Researcher: A tyrosine on a helix of our target, the gammaproteobacterial sulfurtransferase complex subunit TusB, sits where two helices of an 81-residue minibinder meet it.

The target sequence is MLHLIFQSPIETAILERIDSGDVVIFLENAVLRILQNGSISNTLAQQIGDTRFCVLSYDIAVRGIVPNELVKGIEVIDYAELVELTVNNPVIQSWT

The starting binder is SAVVMRRLRNQLRRAKGNKAGAEAVMRQFLRTILRAGQVRVVEDEEAEEAEEEEAEEGGGVVVVTKREQRELLDAYLDALQ

Backbone model:
Amino acid sequence: MLHLIFQSPIETAILERIDSGDVVIFLENAVLRILQNGSISNTLAQQIGDTRFCVLSYDIAVRGIVPNELVKGIEVIDYAELVELTVNNPVIQSWT
Amino acid sequence: SAVVMRRLRNQLRRAKGNKAGAEAVMRQFLRTILRAGQVRVVEDEEAEEAEEEEAEEGGGVVVVTKREQRELLDAYLDALQ
Repeated sequence: MLHLIFQSPIETAILERIDSGDVVIFLENAVLRILQNGSISNTLAQQIGDTRFCVLSYDIAVRGIVPNELVKGIEVIDYAELVELTVNNPVIQSWT
Repeated sequence: SAVVMRRLRNQLRRAKGNKAGAEAVMRQFLRTILRAGQVRVVEDEEAEEAEEEEAEEGGGVVVVTKREQRELLDAYLDALQ
């Protein structure tokens, strides 16, 4: 399953709905919540080995965020990679 | 829906050689299709039945085909050249 997280702040209840093997993409203002010192940073770090976490490069660039500021293990992807993920996941859930 | 996906592909063709224009179309794809709450990606043979199920459930689920998504990706990559 592919999760698209647009909302900010990110409710911990959403993170609890993410299963092992799922893919998560942080988009728009949600990218502000995945910084290393953010409130959910420890929760994300615990799931990195089981869940693929991604962020759209456009959204971090326009907010002045560099990849080194993100929780370790989050992949930076472009629009082509985003669309490939949408092709490969039959169910896509957006959190807005 | 197939109408929106075709429009997005046409916009990408018109954006050939214009990276910022192609990226704006991809942001429109995000806002128009992907923000729908739930999206089902189906095979061509399943599309009509899946769209009927979405209509019966009162919306909130958007159906697209794997082919439509691959065609969108191919149009985007072509526009970047």

Modeller: That is target Y79. Binder helices 2 and 4 lie against its helix, while binder strand 1 pairs with the target backbone around I92. Every structure and binding effect we discuss is inferred by computation, not observed.

Researcher: The first mutant changes the binder's R to E at position 27 and Q to H at position 38. R27, in helix 2, rests against target Y58 and Y79; Q38, in strand 1, against target V91. Good idea or bad?

Modeller: Bad idea; predicted binding drops. H38 hydrogen-bonds to target Q93, but E27 loses both tyrosines and sits near target E28, which probably repels it. The start remains the current lead.

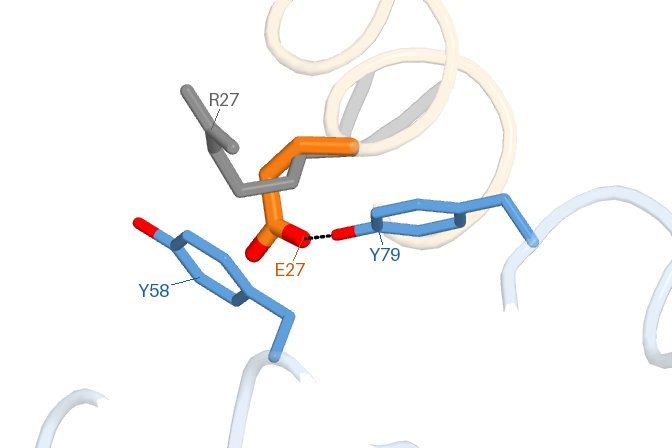
R to E at position 27, old side chain gray and new orange, with target Y58 and Y79 in blue. Here and below, any dashes link polar atoms that lie close in one sampled model; the discussion ignores those that don't recur across predictions.

Researcher: Binder loop residue G37 hydrogen-bonds through its backbone to target Q93 and S94. G to P at position 37 would impair recognition. True?

Modeller: Not true; modelled recognition stays about level. Proline keeps both bonds and binder A36 adds one to target S94, so the loop seems to accommodate the ring. The current lead stays.

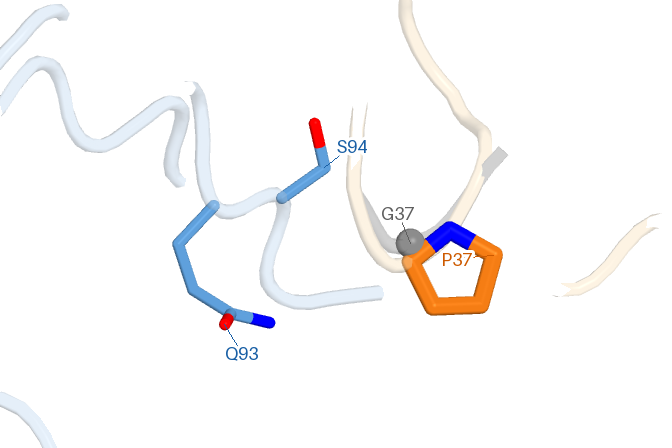
G to P at position 37, with target Q93 and S94.

Researcher: Does binding survive that same edit plus E to A at position 54, a helix 3 site with no steady target contact?

Modeller: Yes, and it is predicted to improve, making this the current lead. Proline alone was neutral, which implicates A54 or the combination. A54 has no lasting contact either, so the contacts don't explain the gain.

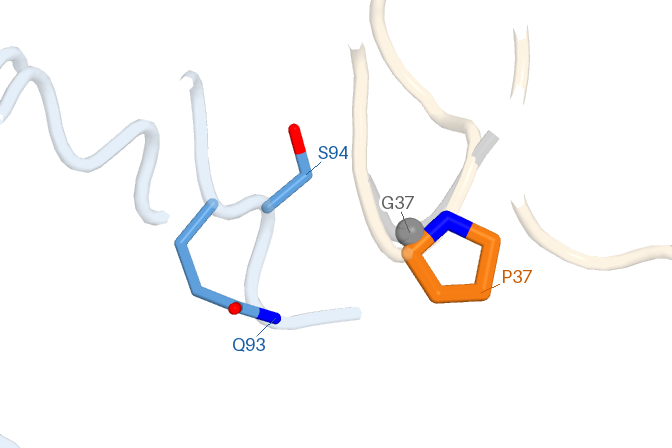
G to P at position 37 in the double mutant, with target Q93 and S94.

Researcher: Verdict on R to F at position 27, replacing the arginine against target Y58 and Y79?

Modeller: Strongly detrimental, as modelled. Phenylalanine keeps only Y58. A rigid ring probably cannot span both tyrosines as flexible arginine does.

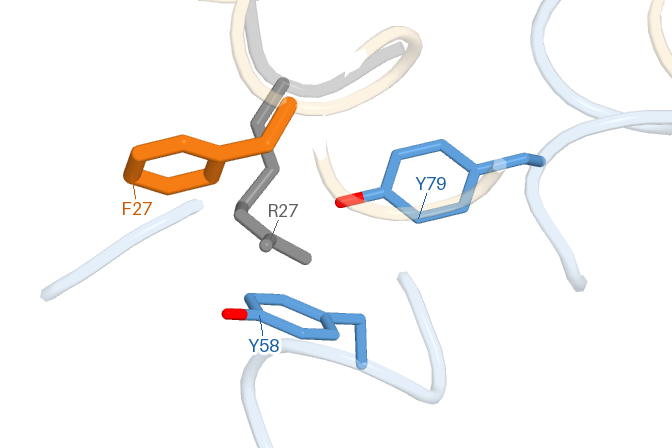
R to F at position 27, with target Y58 and Y79.

Researcher: Binder L34, in helix 2, touches target L4 and T86, and its backbone bonds to S94. How does L to V at position 34 rank against the current lead?

Modeller: The current lead is predicted to bind far more strongly. Valine trades those contacts for target F6 and T96, and is probably too short to fill leucine's place.

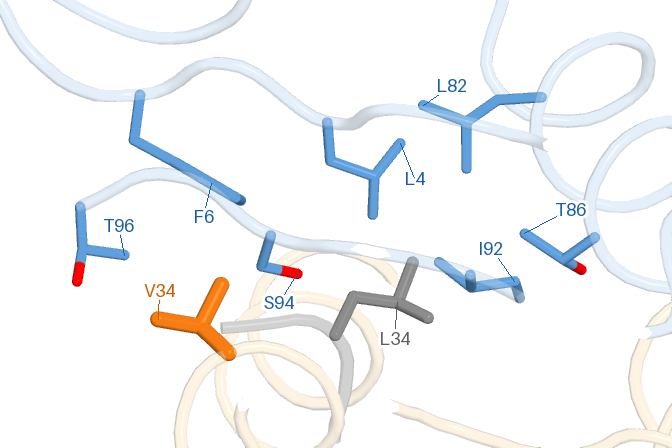
L to V at position 34, with target residues including L4, F6, T86, S94 and T96.

Researcher: Categorise A to S at position 36 with Q to K at position 38. The loop alanine's backbone bonds to target S94; the glutamine touches target V91.

Modeller: Affinity-neutral in the prediction, so neither is kept. The backbone bond persists, presumably indifferent to the side chain. K38 only grazes target I92, and binder R27 leaves target Y79, at no evident cost.

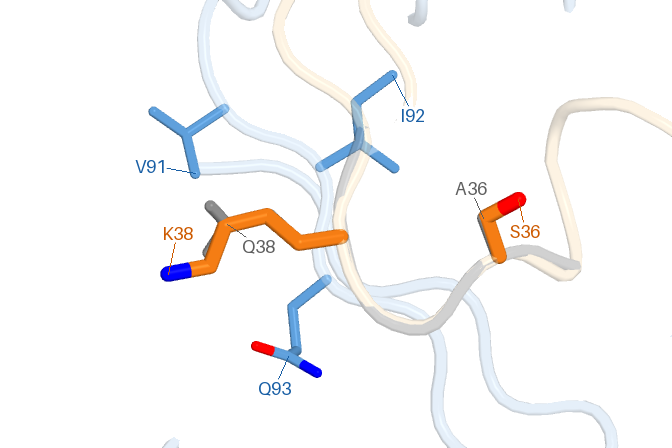
Q to K at position 38 and A to S at position 36, with target V91, I92 and Q93.

Researcher: In binder helix 4, K66 brushes target V87, and L73 meets target A80 and V83. K to I at position 66 with L to W at position 73: good idea or bad?

Modeller: Bad idea; computed binding falls sharply. I66 has no stable contact, while W73 keeps leucine's partners and adds target E84. Tryptophan may be too bulky, or the lysine may matter; neither edit is isolated.

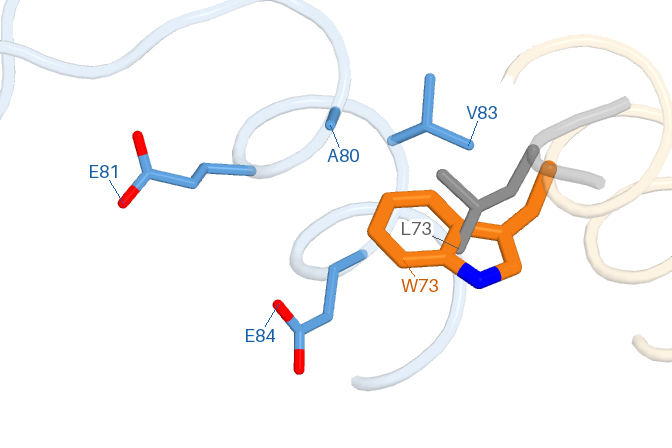
L to W at position 73, with target A80, E81, V83 and E84.

Researcher: In binder strand 1, Q38 touches target V91, and V41 both touches target P90 and pairs with its backbone. Q to T at position 38 with V to Y at position 41 would impair recognition. True?

Modeller: True, and severely, the predictions say. T38 skims target I92 and Q93; Y41 retains P90 and reaches target T86 and I92. Losing V91 was tolerated earlier, so I suspect tyrosine's bulk.

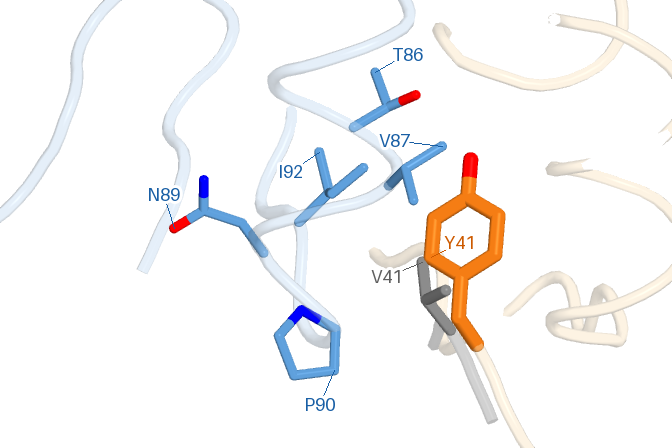
V to Y at position 41, with target T86, V87, N89, P90 and I92.

Researcher: Does binding survive R to V at position 27 with R to M at position 40? Binder R27 spans target Y58 and Y79; R40, in strand 1, hardly reaches target P90.

Modeller: No, it is expected to weaken greatly. M40 gains target V91, but V27 holds only Y58. Lost reach at 27 is a plausible cause, though the edits are confounded.

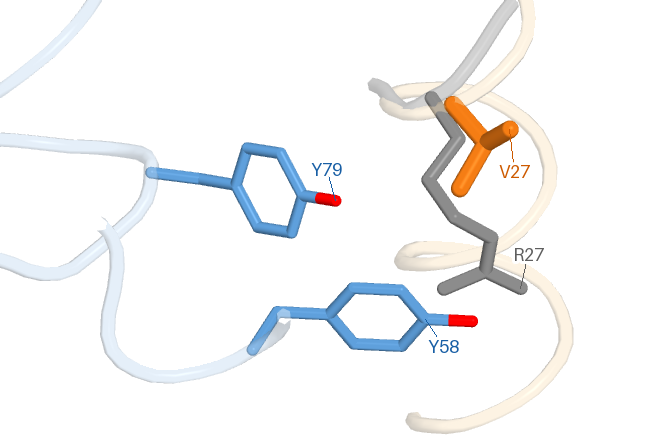
R to V at position 27, with target Y58 and Y79.

Researcher: Verdict on R to L at position 27, against those same tyrosines, with L to R at position 73, against target A80 and V83?

Modeller: Detrimental, by prediction. R73 keeps V83 and forms a salt bridge with target E84, but the new leucine scarcely reaches either tyrosine. The bridge apparently cannot offset the lost packing.

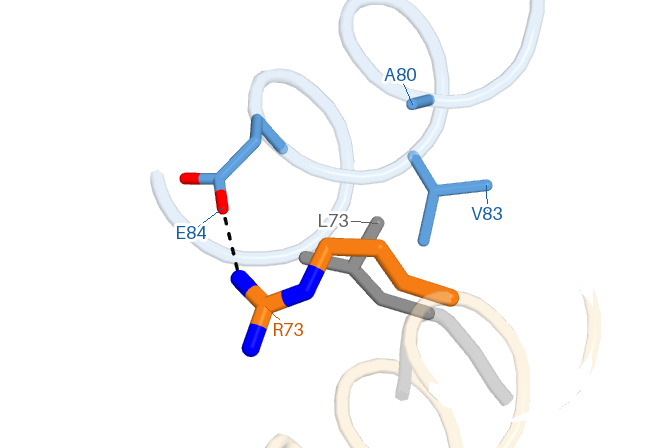
L to R at position 73, with target A80, V83 and E84.

Researcher: Binder E23, in helix 2, leans on target Y79, and V41 pairs with target P90. Rank E to V at position 23 plus V to Y at position 41 against the current lead.

Modeller: The current lead is far stronger in the model. This mutant cannot be placed reliably, so its contacts offer no explanation. Both mutants with Y41 fare poorly, which adds suspicion without proof.

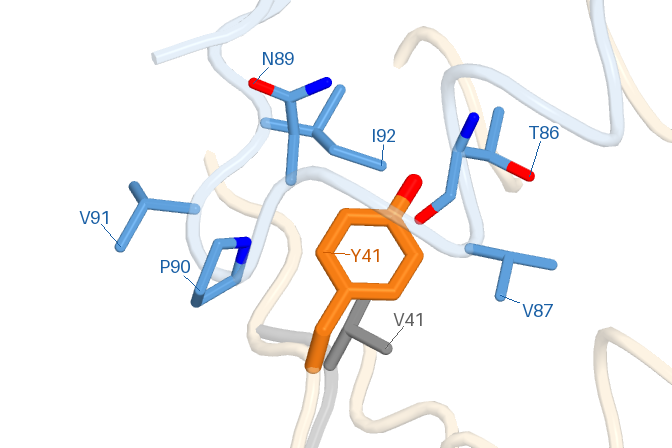
V to Y at position 41, laid onto the earlier design's pose, with target residues including T86, P90 and I92.

Researcher: Categorise R to T at position 35 with Q to H at position 69. R35, in helix 2, touches target F6 and salt-bridges E28; Q69, in helix 4, hydrogen-bonds to target T86 and touches V87.

Modeller: Strongly affinity-reducing, as computed. H69 keeps both partners. T35 touches target F6 and T96 but loses the bridge, a likely cost even though binder R31 now pairs with E28. Binder R27 also leaves target Y79.

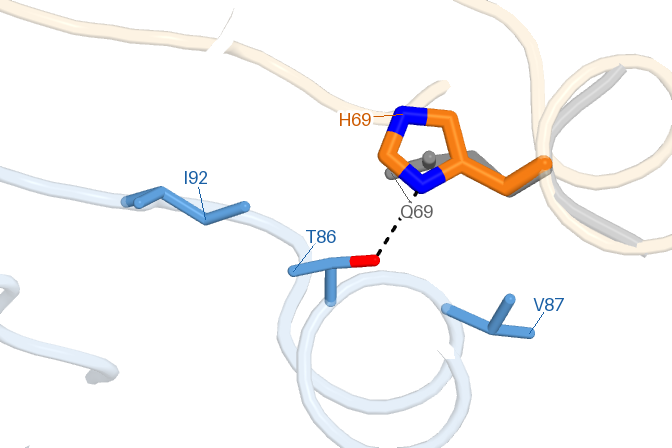
Q to H at position 69, with target T86, V87 and I92.

Researcher: Take M to A at position 26, on helix 2 against target Y79, with Q to L at position 69, beside target T86 and V87. Good idea or bad?

Modeller: Good idea; predicted affinity rises, and this becomes the current lead. A26 still touches Y79, while L69 gives up the hydrogen bond and nestles against T86 and V87. Their methyl groups may suit leucine, but either edit could be responsible.

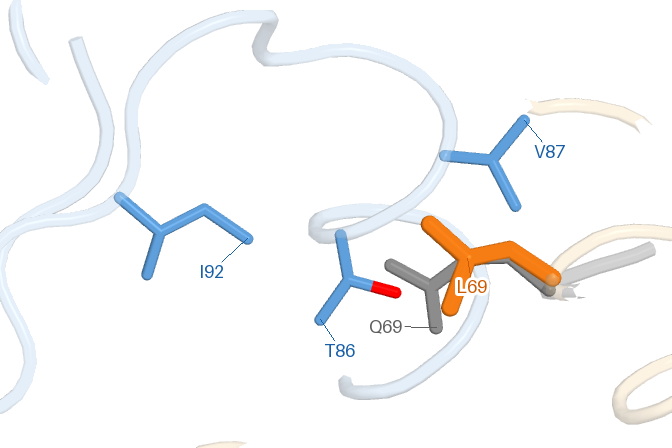
Q to L at position 69, with target T86, V87 and I92.

Researcher: On binder helix 4, R70 touches target V87, and L73 now covers target A80, V83 and E84. R to K at position 70 with L to Y at position 73 would impair recognition. True?

Modeller: Not true; predicted recognition holds steady, and the current lead stays. K70 keeps V87, and Y73 keeps V83 and E84, so this surface apparently can accept an aromatic ring.

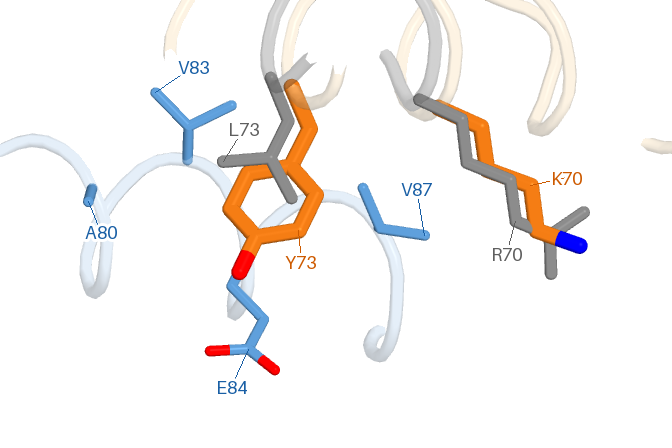
L to Y at position 73 and R to K at position 70, with target A80, V83, E84 and V87.

Researcher: In binder helix 2, F29 lies on target V83 and T86, while R35 meets target F6, T96 and E28. Does binding survive F to V at position 29 with R to I at position 35?

Modeller: No, modelled binding weakens greatly. V29 merely grazes target Y79, and I35 keeps only T96. Binder R27 and R31 form salt bridges with E28, but binder E23, L30 and Q38 lose packing. The cumulative loss probably outweighs the new charge pairs.

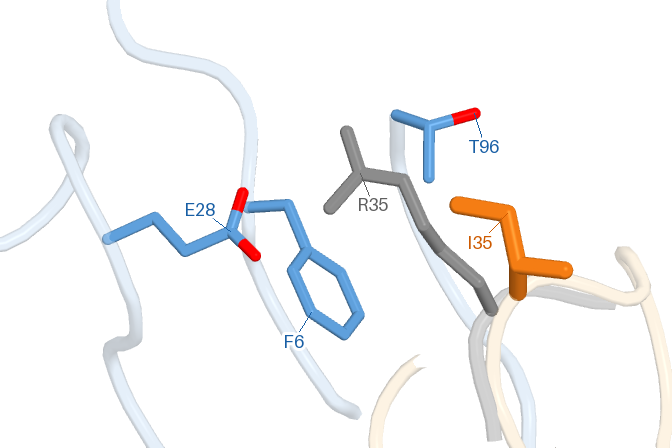
R to I at position 35, with target F6, E28 and T96.

Researcher: Verdict on L to I at position 30? This helix 2 leucine sits among target F6, L27, Y79 and L82.

Modeller: Beneficial in the prediction, and now the current lead. Isoleucine keeps all but target L27. Binder R27 gains a hydrogen bond to target Y79 and binder V41 reaches target I92, though binder A36 loses its bond to S94. The different branching may subtly reseat the binder.

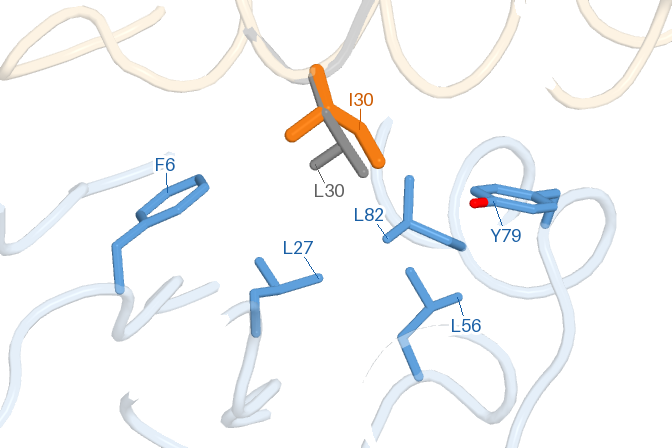
L to I at position 30, with target F6, L27, L56, Y79 and L82.

Researcher: Binder V39, in strand 1, touches target I92 and pairs with its backbone; L72, in helix 4, just brushes target V83. Rank V to Y at position 39 plus L to F at position 72 against the current lead.

Modeller: The current lead is expected to bind far more strongly. F72 settles on V83 and Y39 still touches I92, but that backbone pairing disappears, along with binder P37's bonds to target Q93 and S94 and binder Q38's contact with V91. Tyrosine may pry the strand away.

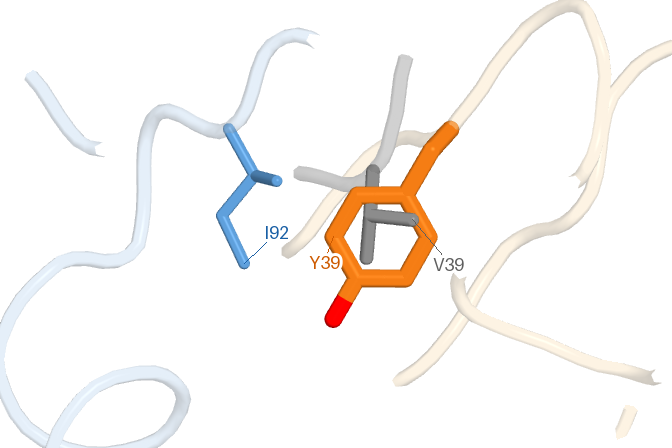
V to Y at position 39, with target I92.

Researcher: Which design is best overall?

Modeller: The current lead, predicted to bind far better than the start. It carries M to A at position 26, L to I at position 30, G to P at position 37, E to A at position 54 and Q to L at position 69.

Its sequence is SAVVMRRLRNQLRRAKGNKAGAEAVARQFIRTILRAPQVRVVEDEEAEEAEEEAAEEGGGVVVVTKRELRELLDAYLDALQ

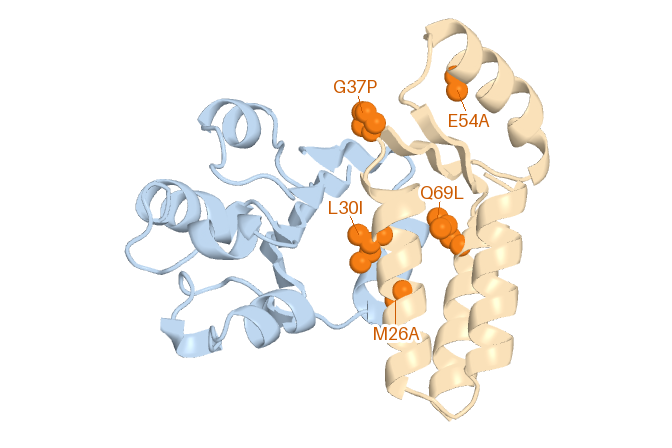
The final complex, target pale blue and binder pale orange, with side chains that differ from the start as orange spheres.

Researcher: What does this target want from a binder?

Modeller: On helix 2, the predictions favor isoleucine at 30 and leucine at 34 for the hydrophobic patch around target L4, F6 and L82, and arginine at 27 along target Y58 and Y79. Paired edits also suggest keeping phenylalanine at 29, and arginine at 35 opposite target E28.

They favor a loop and strand whose backbone bonds to target P90, I92 and S94, with proline or glycine at 37 and compact valines at 39 and 41. On helix 4, the best design presents leucines at 69 and 73 to the target helix running from A80 to V87.

They argue against shortening 34 to valine or replacing the arginine at 27 and, less certainly because those edits came in pairs, against tyrosine at 39 or 41 and tryptophan at 73. A side chain that touches more of this target does not necessarily improve predicted binding.